# Design review: a minibinder against acyl carrier protein

The binder covers a largely helical surface of acyl carrier protein from Pseudomonadota. Valine and isoleucine side chains form a hydrophobic patch there, bordered by acidic residues and by a loop that presents an arginine and exposed backbone.

Target sequence: MSDTPATPLSRDQIEADLCTILTDMTTDWDLEYDEPINGETRLMADLAFESIDVVQLVVAIEGHFKKRQMHFEHLLMVDGRYVQELQVKQISEFLEKALAA

Starting minibinder, 94 residues: GLEELLERFRRLLERVRREVAGDSERDKELRRIMEKSLRVAERLVEVHRRDPGVSAKEMFSIVIGFLEMLYEEFGGNEYLREAIEIFKEMKENV

At the start, the binder's second helix runs from target Glu50 and Asp53, where it forms salt bridges, to target Val59. The following loop passes target Arg68, and the third helix returns across the hydrophobic patch toward target Tyr82.

All structures and binding effects here are computed rather than measured, and may be mistaken. Each mutant is made from, and compared with, the working design, meaning the best one so far. Mutations always refer to binder positions.

## 1. V63A

The takeaway for V63A is that predicted binding improves greatly. Position 63, in the third helix, rests against target Val55 as either valine or alanine, while binder Val40 loses its contact with target Ile52. No added contact explains the gain, but the smaller side chain may let the helix settle more comfortably on the target. Ala63 is carried forward.

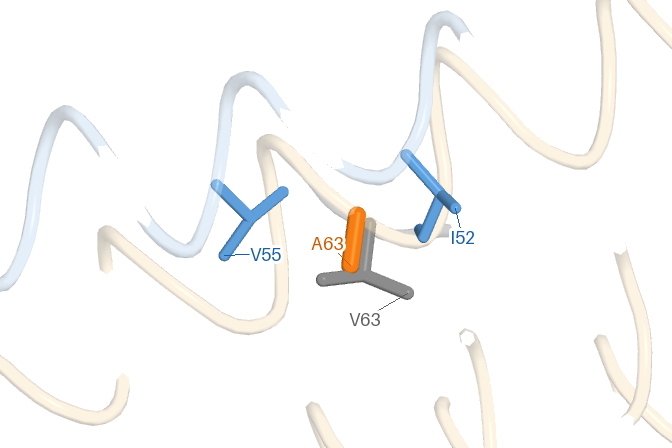
V63A beside target Ile52 and Val55, with the old side chain in gray, the new one in orange and target residues in blue. The close-ups each come from a single predicted structure, whose polar contacts are dashed; only those that persist from model to model count as bonds in the text.

## 2. A63F

Set against the working design, the A63F mutant has far inferior predicted binding. Alanine sits on target Val55, but with phenylalanine the complex cannot be modelled reliably, so there are no new contacts to compare. Since valine also fares worse than alanine, lack of room is the likely cause. Ala63 stays.

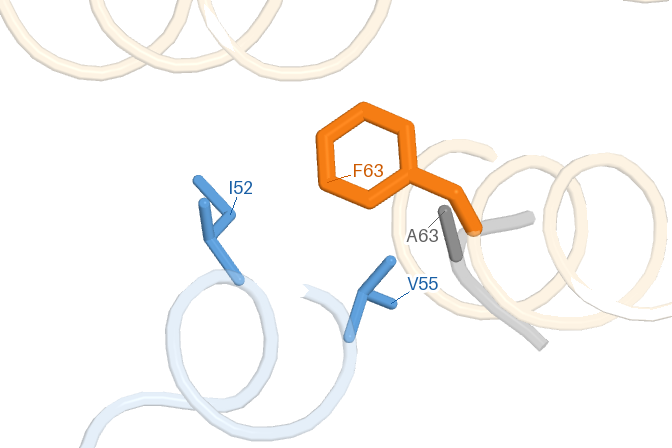
A63F with target Ile52 and Val55.

## 3. L70H

With L70H, the modelled association seems to deteriorate. Leucine in the third helix only grazes target Ser51, whereas histidine hydrogen-bonds to it. Binder Val47 and Ser55 also gain contacts, with target Val59 and Glu62 respectively. However, binder Arg32 stops packing against target Glu50, and the salt bridges from binder Lys36 to target Glu50 and binder Asp51 to target Arg68 disappear. The new bond may come at the price of a shifted interface. Leu70 stays.

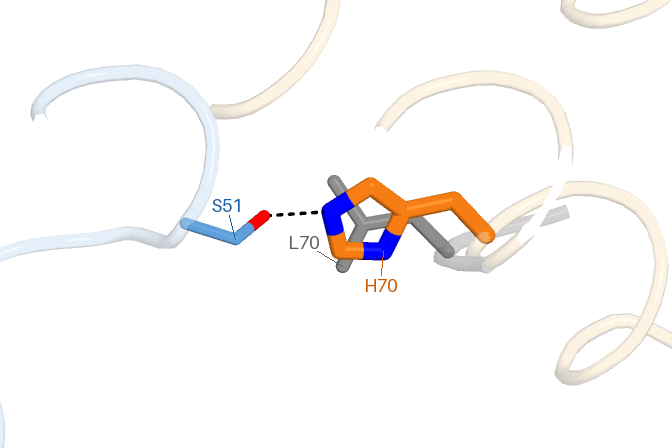
L70H next to target Ser51.

## 4. V40A

Owing to V40A, the complex is predicted to weaken. Valine in the second helix lies against target Val55 and Gln56, which alanine can scarcely reach. Removing the two methyl groups probably leaves a gap, so the substitution that helps at position 63 is costly here. Val40 is retained.

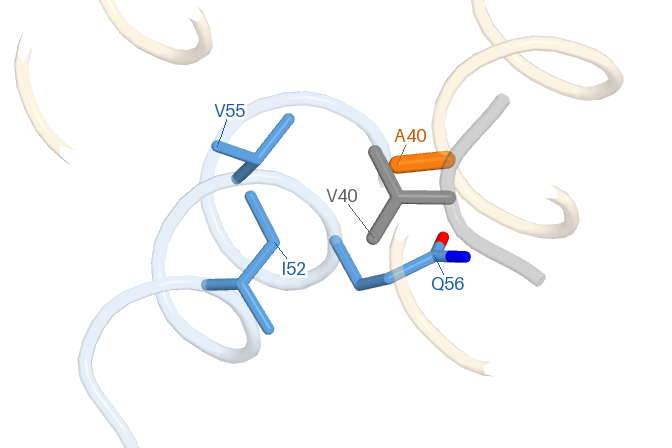
V40A facing target Ile52, Val55 and Gln56.

## 5. L67H

In L67H versus the working design, the predicted binding advantage goes to the working design by a wide margin. Both side chains reach from the third helix to target Ile52, and binder Ser55 gains a backbone hydrogen bond to target Glu62. The contacts alone do not explain the loss. Plausibly, the polar imidazole gives up water against an isoleucine that offers no hydrogen bond in return. Leu67 stays.

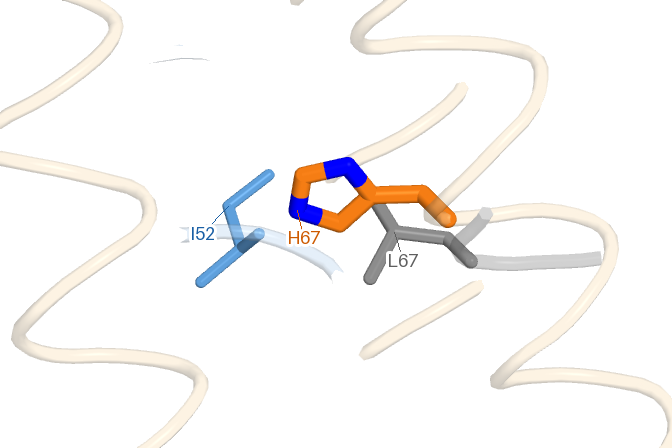
L67H against target Ile52.

## 6. V54G

For the V54G mutant, computed affinity is increased relative to the working design. The binder's loop valine only brushes target Arg68. Glycine lightly touches both that residue and target Gln69, and neighboring binder Ser55 gains a hydrogen bond to the Gln69 backbone. Glycine's conformational freedom may help the two loops meet. Gly54 joins Ala63 in the working design.

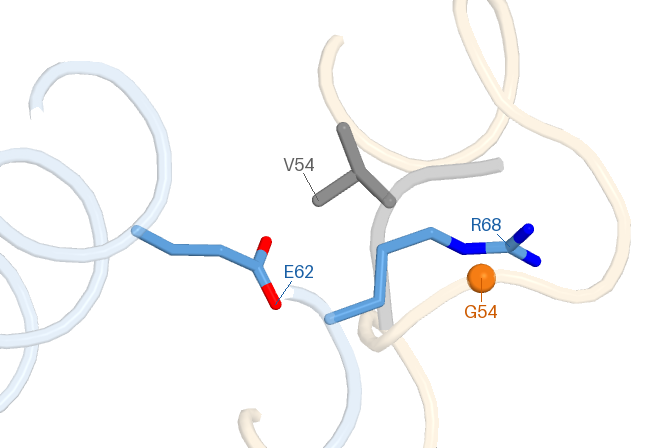
V54G near target Glu62 and Arg68.

## 7. D51E

The takeaway for D51E is that predicted binding holds steady. Either acid in the binder's loop forms a salt bridge with target Arg68, and the longer glutamate also lies against the arginine. The charge pairing apparently tolerates both lengths, with no evident benefit from the added packing. Asp51 is kept.

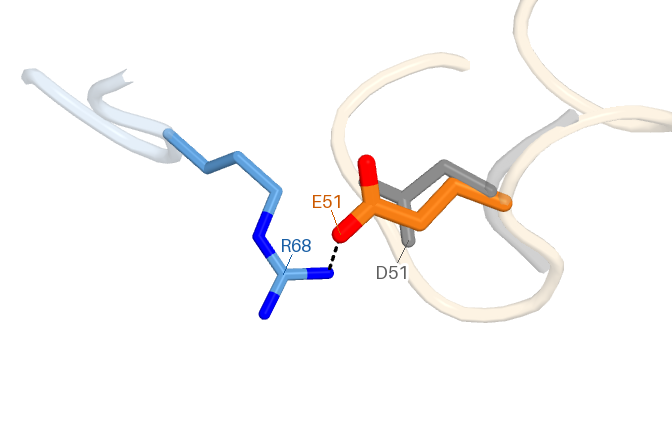
D51E with target Arg68.

## 8. V40S

Compared with the working design, the V40S mutant shows inferior computed binding. Valine's packing against target Val55 and Gln56 gives way to glancing contacts with those residues and target Ile52. Binder Glu58 also loses its hydrogen bond to the backbone of target His71. Like alanine, serine is probably too small to fill the space, and its hydroxyl is a poor match for nonpolar neighbors. Val40 stays.

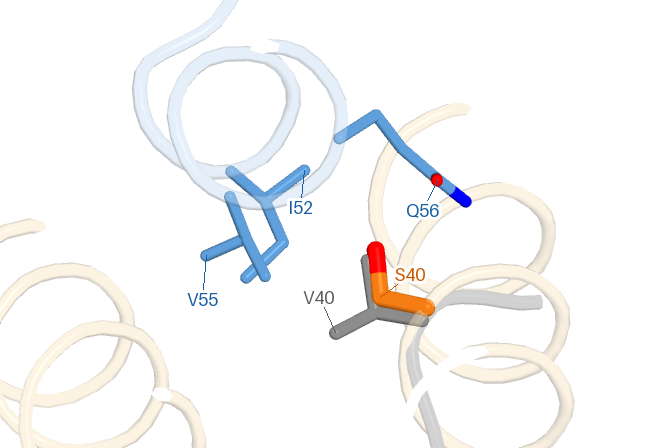
V40S opposite target Ile52, Val55 and Gln56.

## 9. E58H

With E58H, the modelled association seems to hold. Glutamate in the third helix hydrogen-bonds to the backbone of target His71 and Phe72, but sits near the like charge of target Glu73. Histidine gives up those bonds and makes one to Glu73 instead. Lost backbone bonding and relieved repulsion may roughly cancel. Glu58 remains.

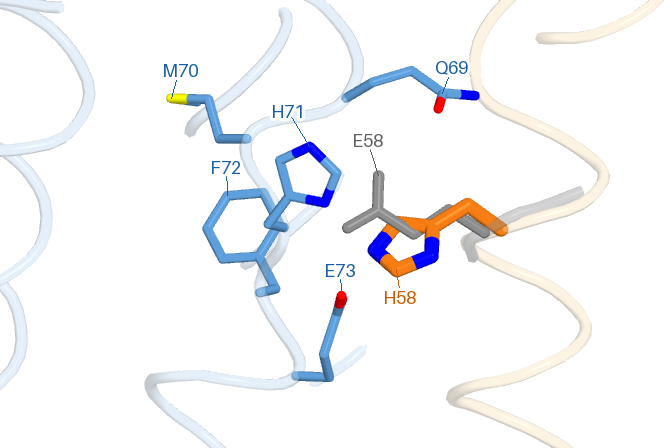
E58H alongside target Gln69, Met70, His71, Phe72 and Glu73.

## 10. S55L

Owing to S55L, the complex is expected to weaken sharply. Serine, at the start of the third helix, hydrogen-bonds to target Glu62 and the backbone of target Gln69. Leucine replaces these bonds with packing against target Val59 and Glu62, and binder Met59 loses contact with that glutamate. The bulkier side chain probably covers polar groups that it cannot satisfy. Ser55 is retained.

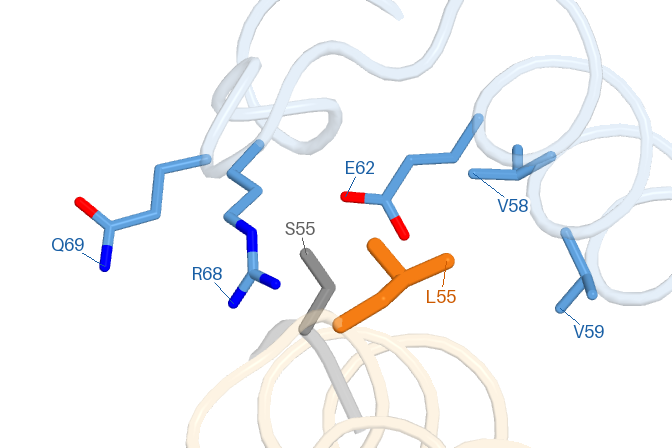
S55L among target Val58, Val59, Glu62, Arg68 and Gln69.

## 11. R32V

R32V versus the working design is a tie in predicted binding. Arginine in the second helix lies along target Glu50 and forms a salt bridge with it, while valine hardly reaches it. Binder Lys36 loses its own bridge to Glu50, and binder Val40 replaces it against target Ile52. These salt bridges may contribute little overall, as is common where water competes for the charges. Arg32 stays.

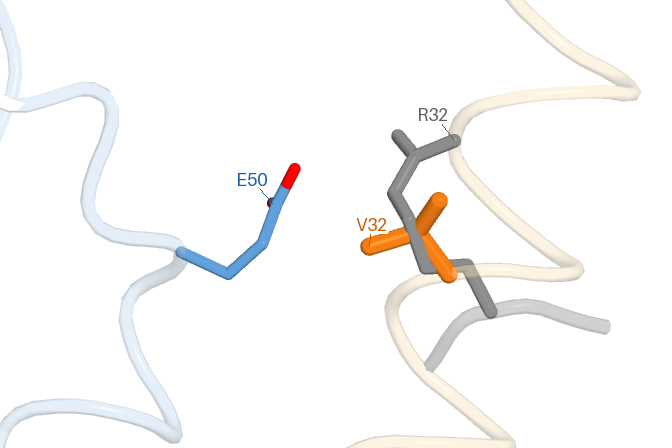
R32V beside target Glu50.

## 12. S61E

For the S61E mutant, computed affinity matches that of the working design. Serine and glutamate alike make only marginal contact with target Tyr82, suggesting that this third-helix position is peripheral. Hydrogen bonds from binder Ser55 and Glu58 to the target backbone, at Gln69 and His71 respectively, drop out without evident cost. Ser61 is kept.

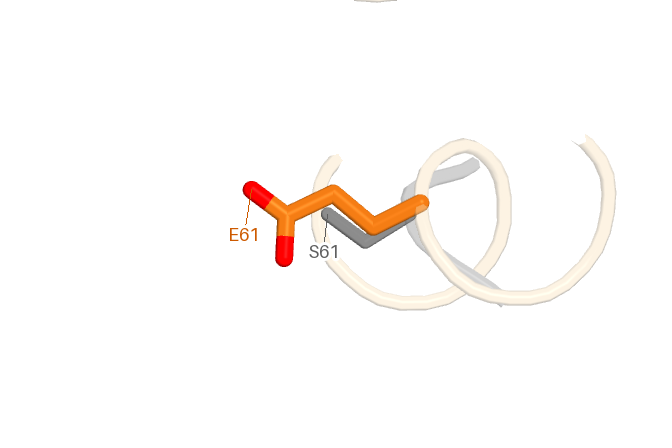
S61E on the binder, with no target residue close enough to be drawn.

## 13. L67Y

The takeaway for L67Y is that predicted binding deteriorates severely. Tyrosine keeps leucine's contact with target Ile52, and binder Val40 now meets that residue too, so lost contacts are not the explanation. Histidine and tyrosine both put a flat ring with polar atoms here, which suggests that the site needs leucine's aliphatic character or shape. Leu67 stays.

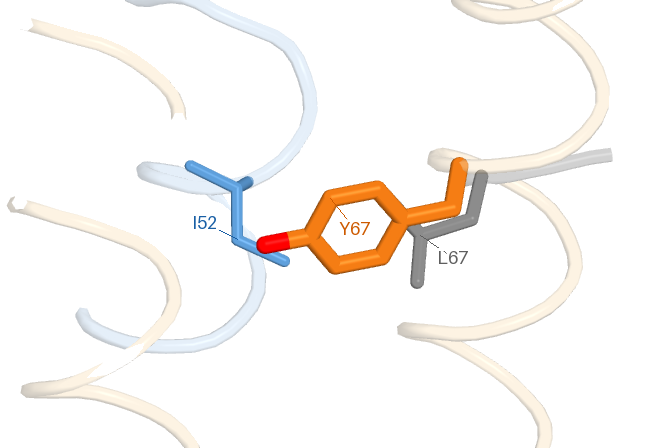
L67Y next to target Ile52.

## 14. M59F

When the M59F mutant is set against the working design, its predicted binding is superior. Methionine in the third helix contacts target Val58, Val59 and Glu62. Phenylalanine preserves all of these and also reaches target Phe72. The broad, rigid ring probably fills this mostly hydrophobic site better and benefits from an aromatic partner. Phe59 is carried forward with Gly54 and Ala63.

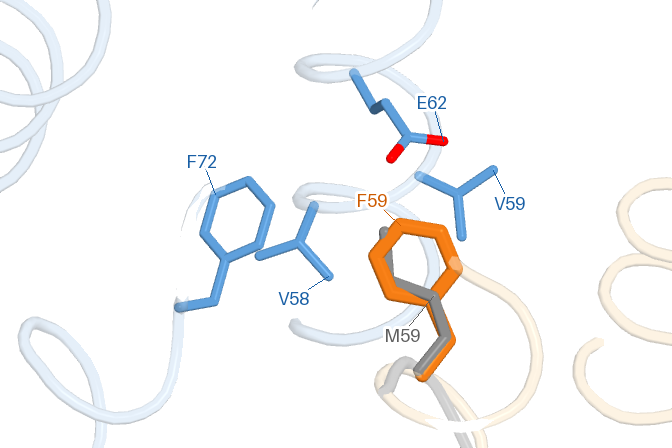
M59F with target Val58, Val59, Glu62 and Phe72.

## 15. E58Q

With E58Q, the computed association appears unchanged. Glutamine removes the negative charge near target Glu73 and hydrogen-bonds to the backbone of target Met70 in place of His71 and Phe72. As with histidine, one polar arrangement seems about as useful as another along this stretch. Glu58 remains.

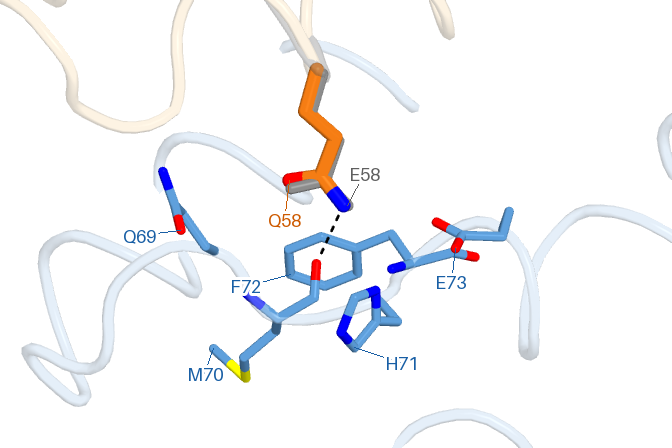
E58Q near target Gln69, Met70, His71, Phe72 and Glu73.

## 16. R39L

After R39L, the complex is predicted to be as stable as before. Both side chains on the second helix only skim target Gln56, which may be why removing the charge matters little. A new contact between binder Met69 and target Gln84 brings no clear advantage. Arg39 is kept.

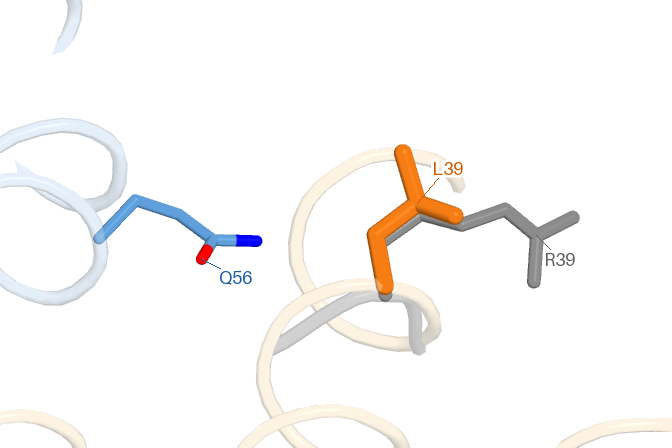
R39L beside target Gln56.

## 17. G53S

Between G53S and the working design, predicted binding comes out even. The binder's loop backbone hydrogen-bonds to target Arg68 in both, and serine adds a side-chain bond to the same arginine. That bond may do little more than replace one with water. Gly53 stays.

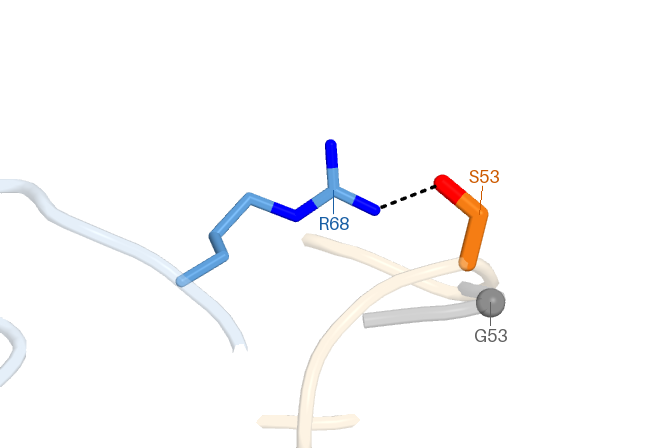
G53S next to target Arg68.

## 18. G54W

For the G54W mutant, computed affinity is decreased relative to the working design. Where glycine lightly touches target Arg68 and Gln69, tryptophan presses against target Glu62 and Arg68. Meanwhile, binder Arg43 loses its hydrogen bond and packing with target Gln56. Glycine outperforms both valine and tryptophan, so flexibility or compactness probably matters more here than contact area. Gly54 is retained.

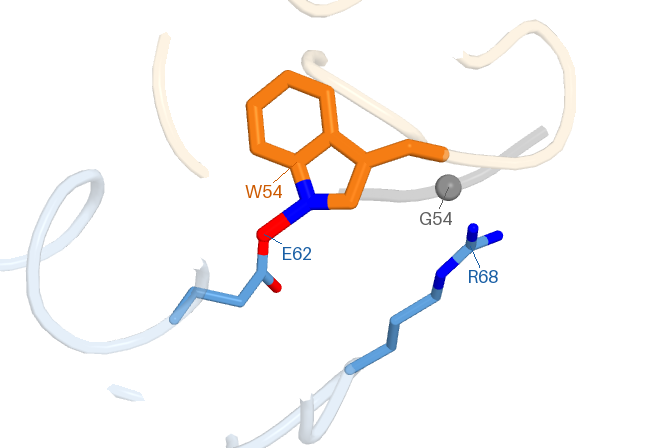
G54W with target Glu62 and Arg68.

## 19. F59I

The takeaway for F59I is that predicted binding falls steeply. Isoleucine still meets target Val58 and Val59 but loses target Glu62 and Phe72. Binder Arg43 and Leu44 lose their contacts with target Gln56 and Val55 respectively, and binder Glu58 now lies near the like charge of target Glu62. A shorter, beta-branched side chain apparently cannot span the site as methionine and phenylalanine do. Phe59 stays.

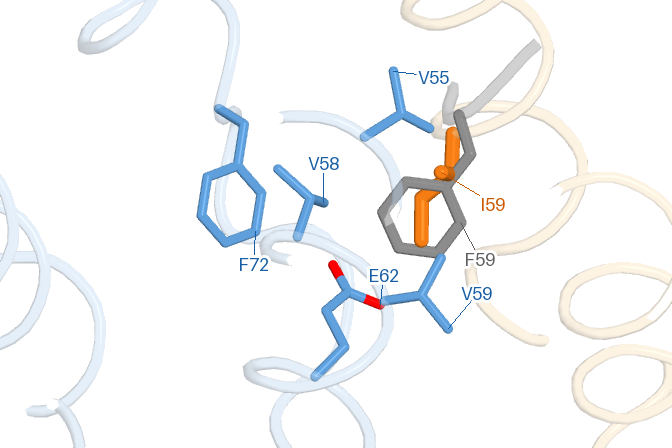
F59I among target Val55, Val58, Val59, Glu62 and Phe72.

## The final design and what the target favors

The best design in the series combines V54G, M59F and V63A. It is predicted to bind far better than the start, and its interface is modelled with confidence.

Final sequence: GLEELLERFRRLLERVRREVAGDSERDKELRRIMEKSLRVAERLVEVHRRDPGGSAKEFFSIAIGFLEMLYEEFGGNEYLREAIEIFKEMKENV

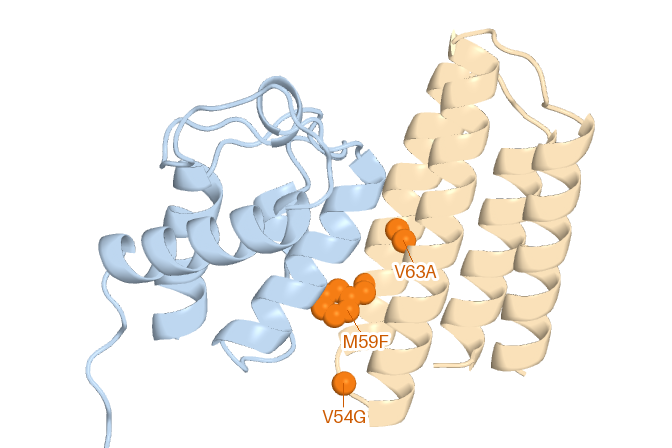
The whole final complex, with the target in pale blue, the binder in pale orange and the side chains that differ from the start as orange spheres.

The predictions favor a closely fitted hydrophobic center, with size chosen position by position. Binder position 63 does best with a small alanine over target Val55, while position 40 needs the bulk of valine against target Val55 and Gln56. Position 59 favors phenylalanine, which reaches target Phe72, and position 67 favors leucine against target Ile52. Binder Ile62, Phe66 and Met69 extend this surface toward target Leu76 and Tyr82, although no mutant tests them.

Beside that center, the predictions favor glycine at binder position 54 and a small hydrogen-bonding serine at 55, facing target Glu62 and Gln69. Binder positions 32, 39, 51, 53, 58 and 61 tolerate the substitutions tried, and an extra polar contact does not by itself raise predicted affinity.

The changes to avoid on the binder, by these predictions, are bulk at 54 or 63, a smaller residue at 40, leucine at 55, isoleucine at 59, polar rings at 67 and histidine at 70.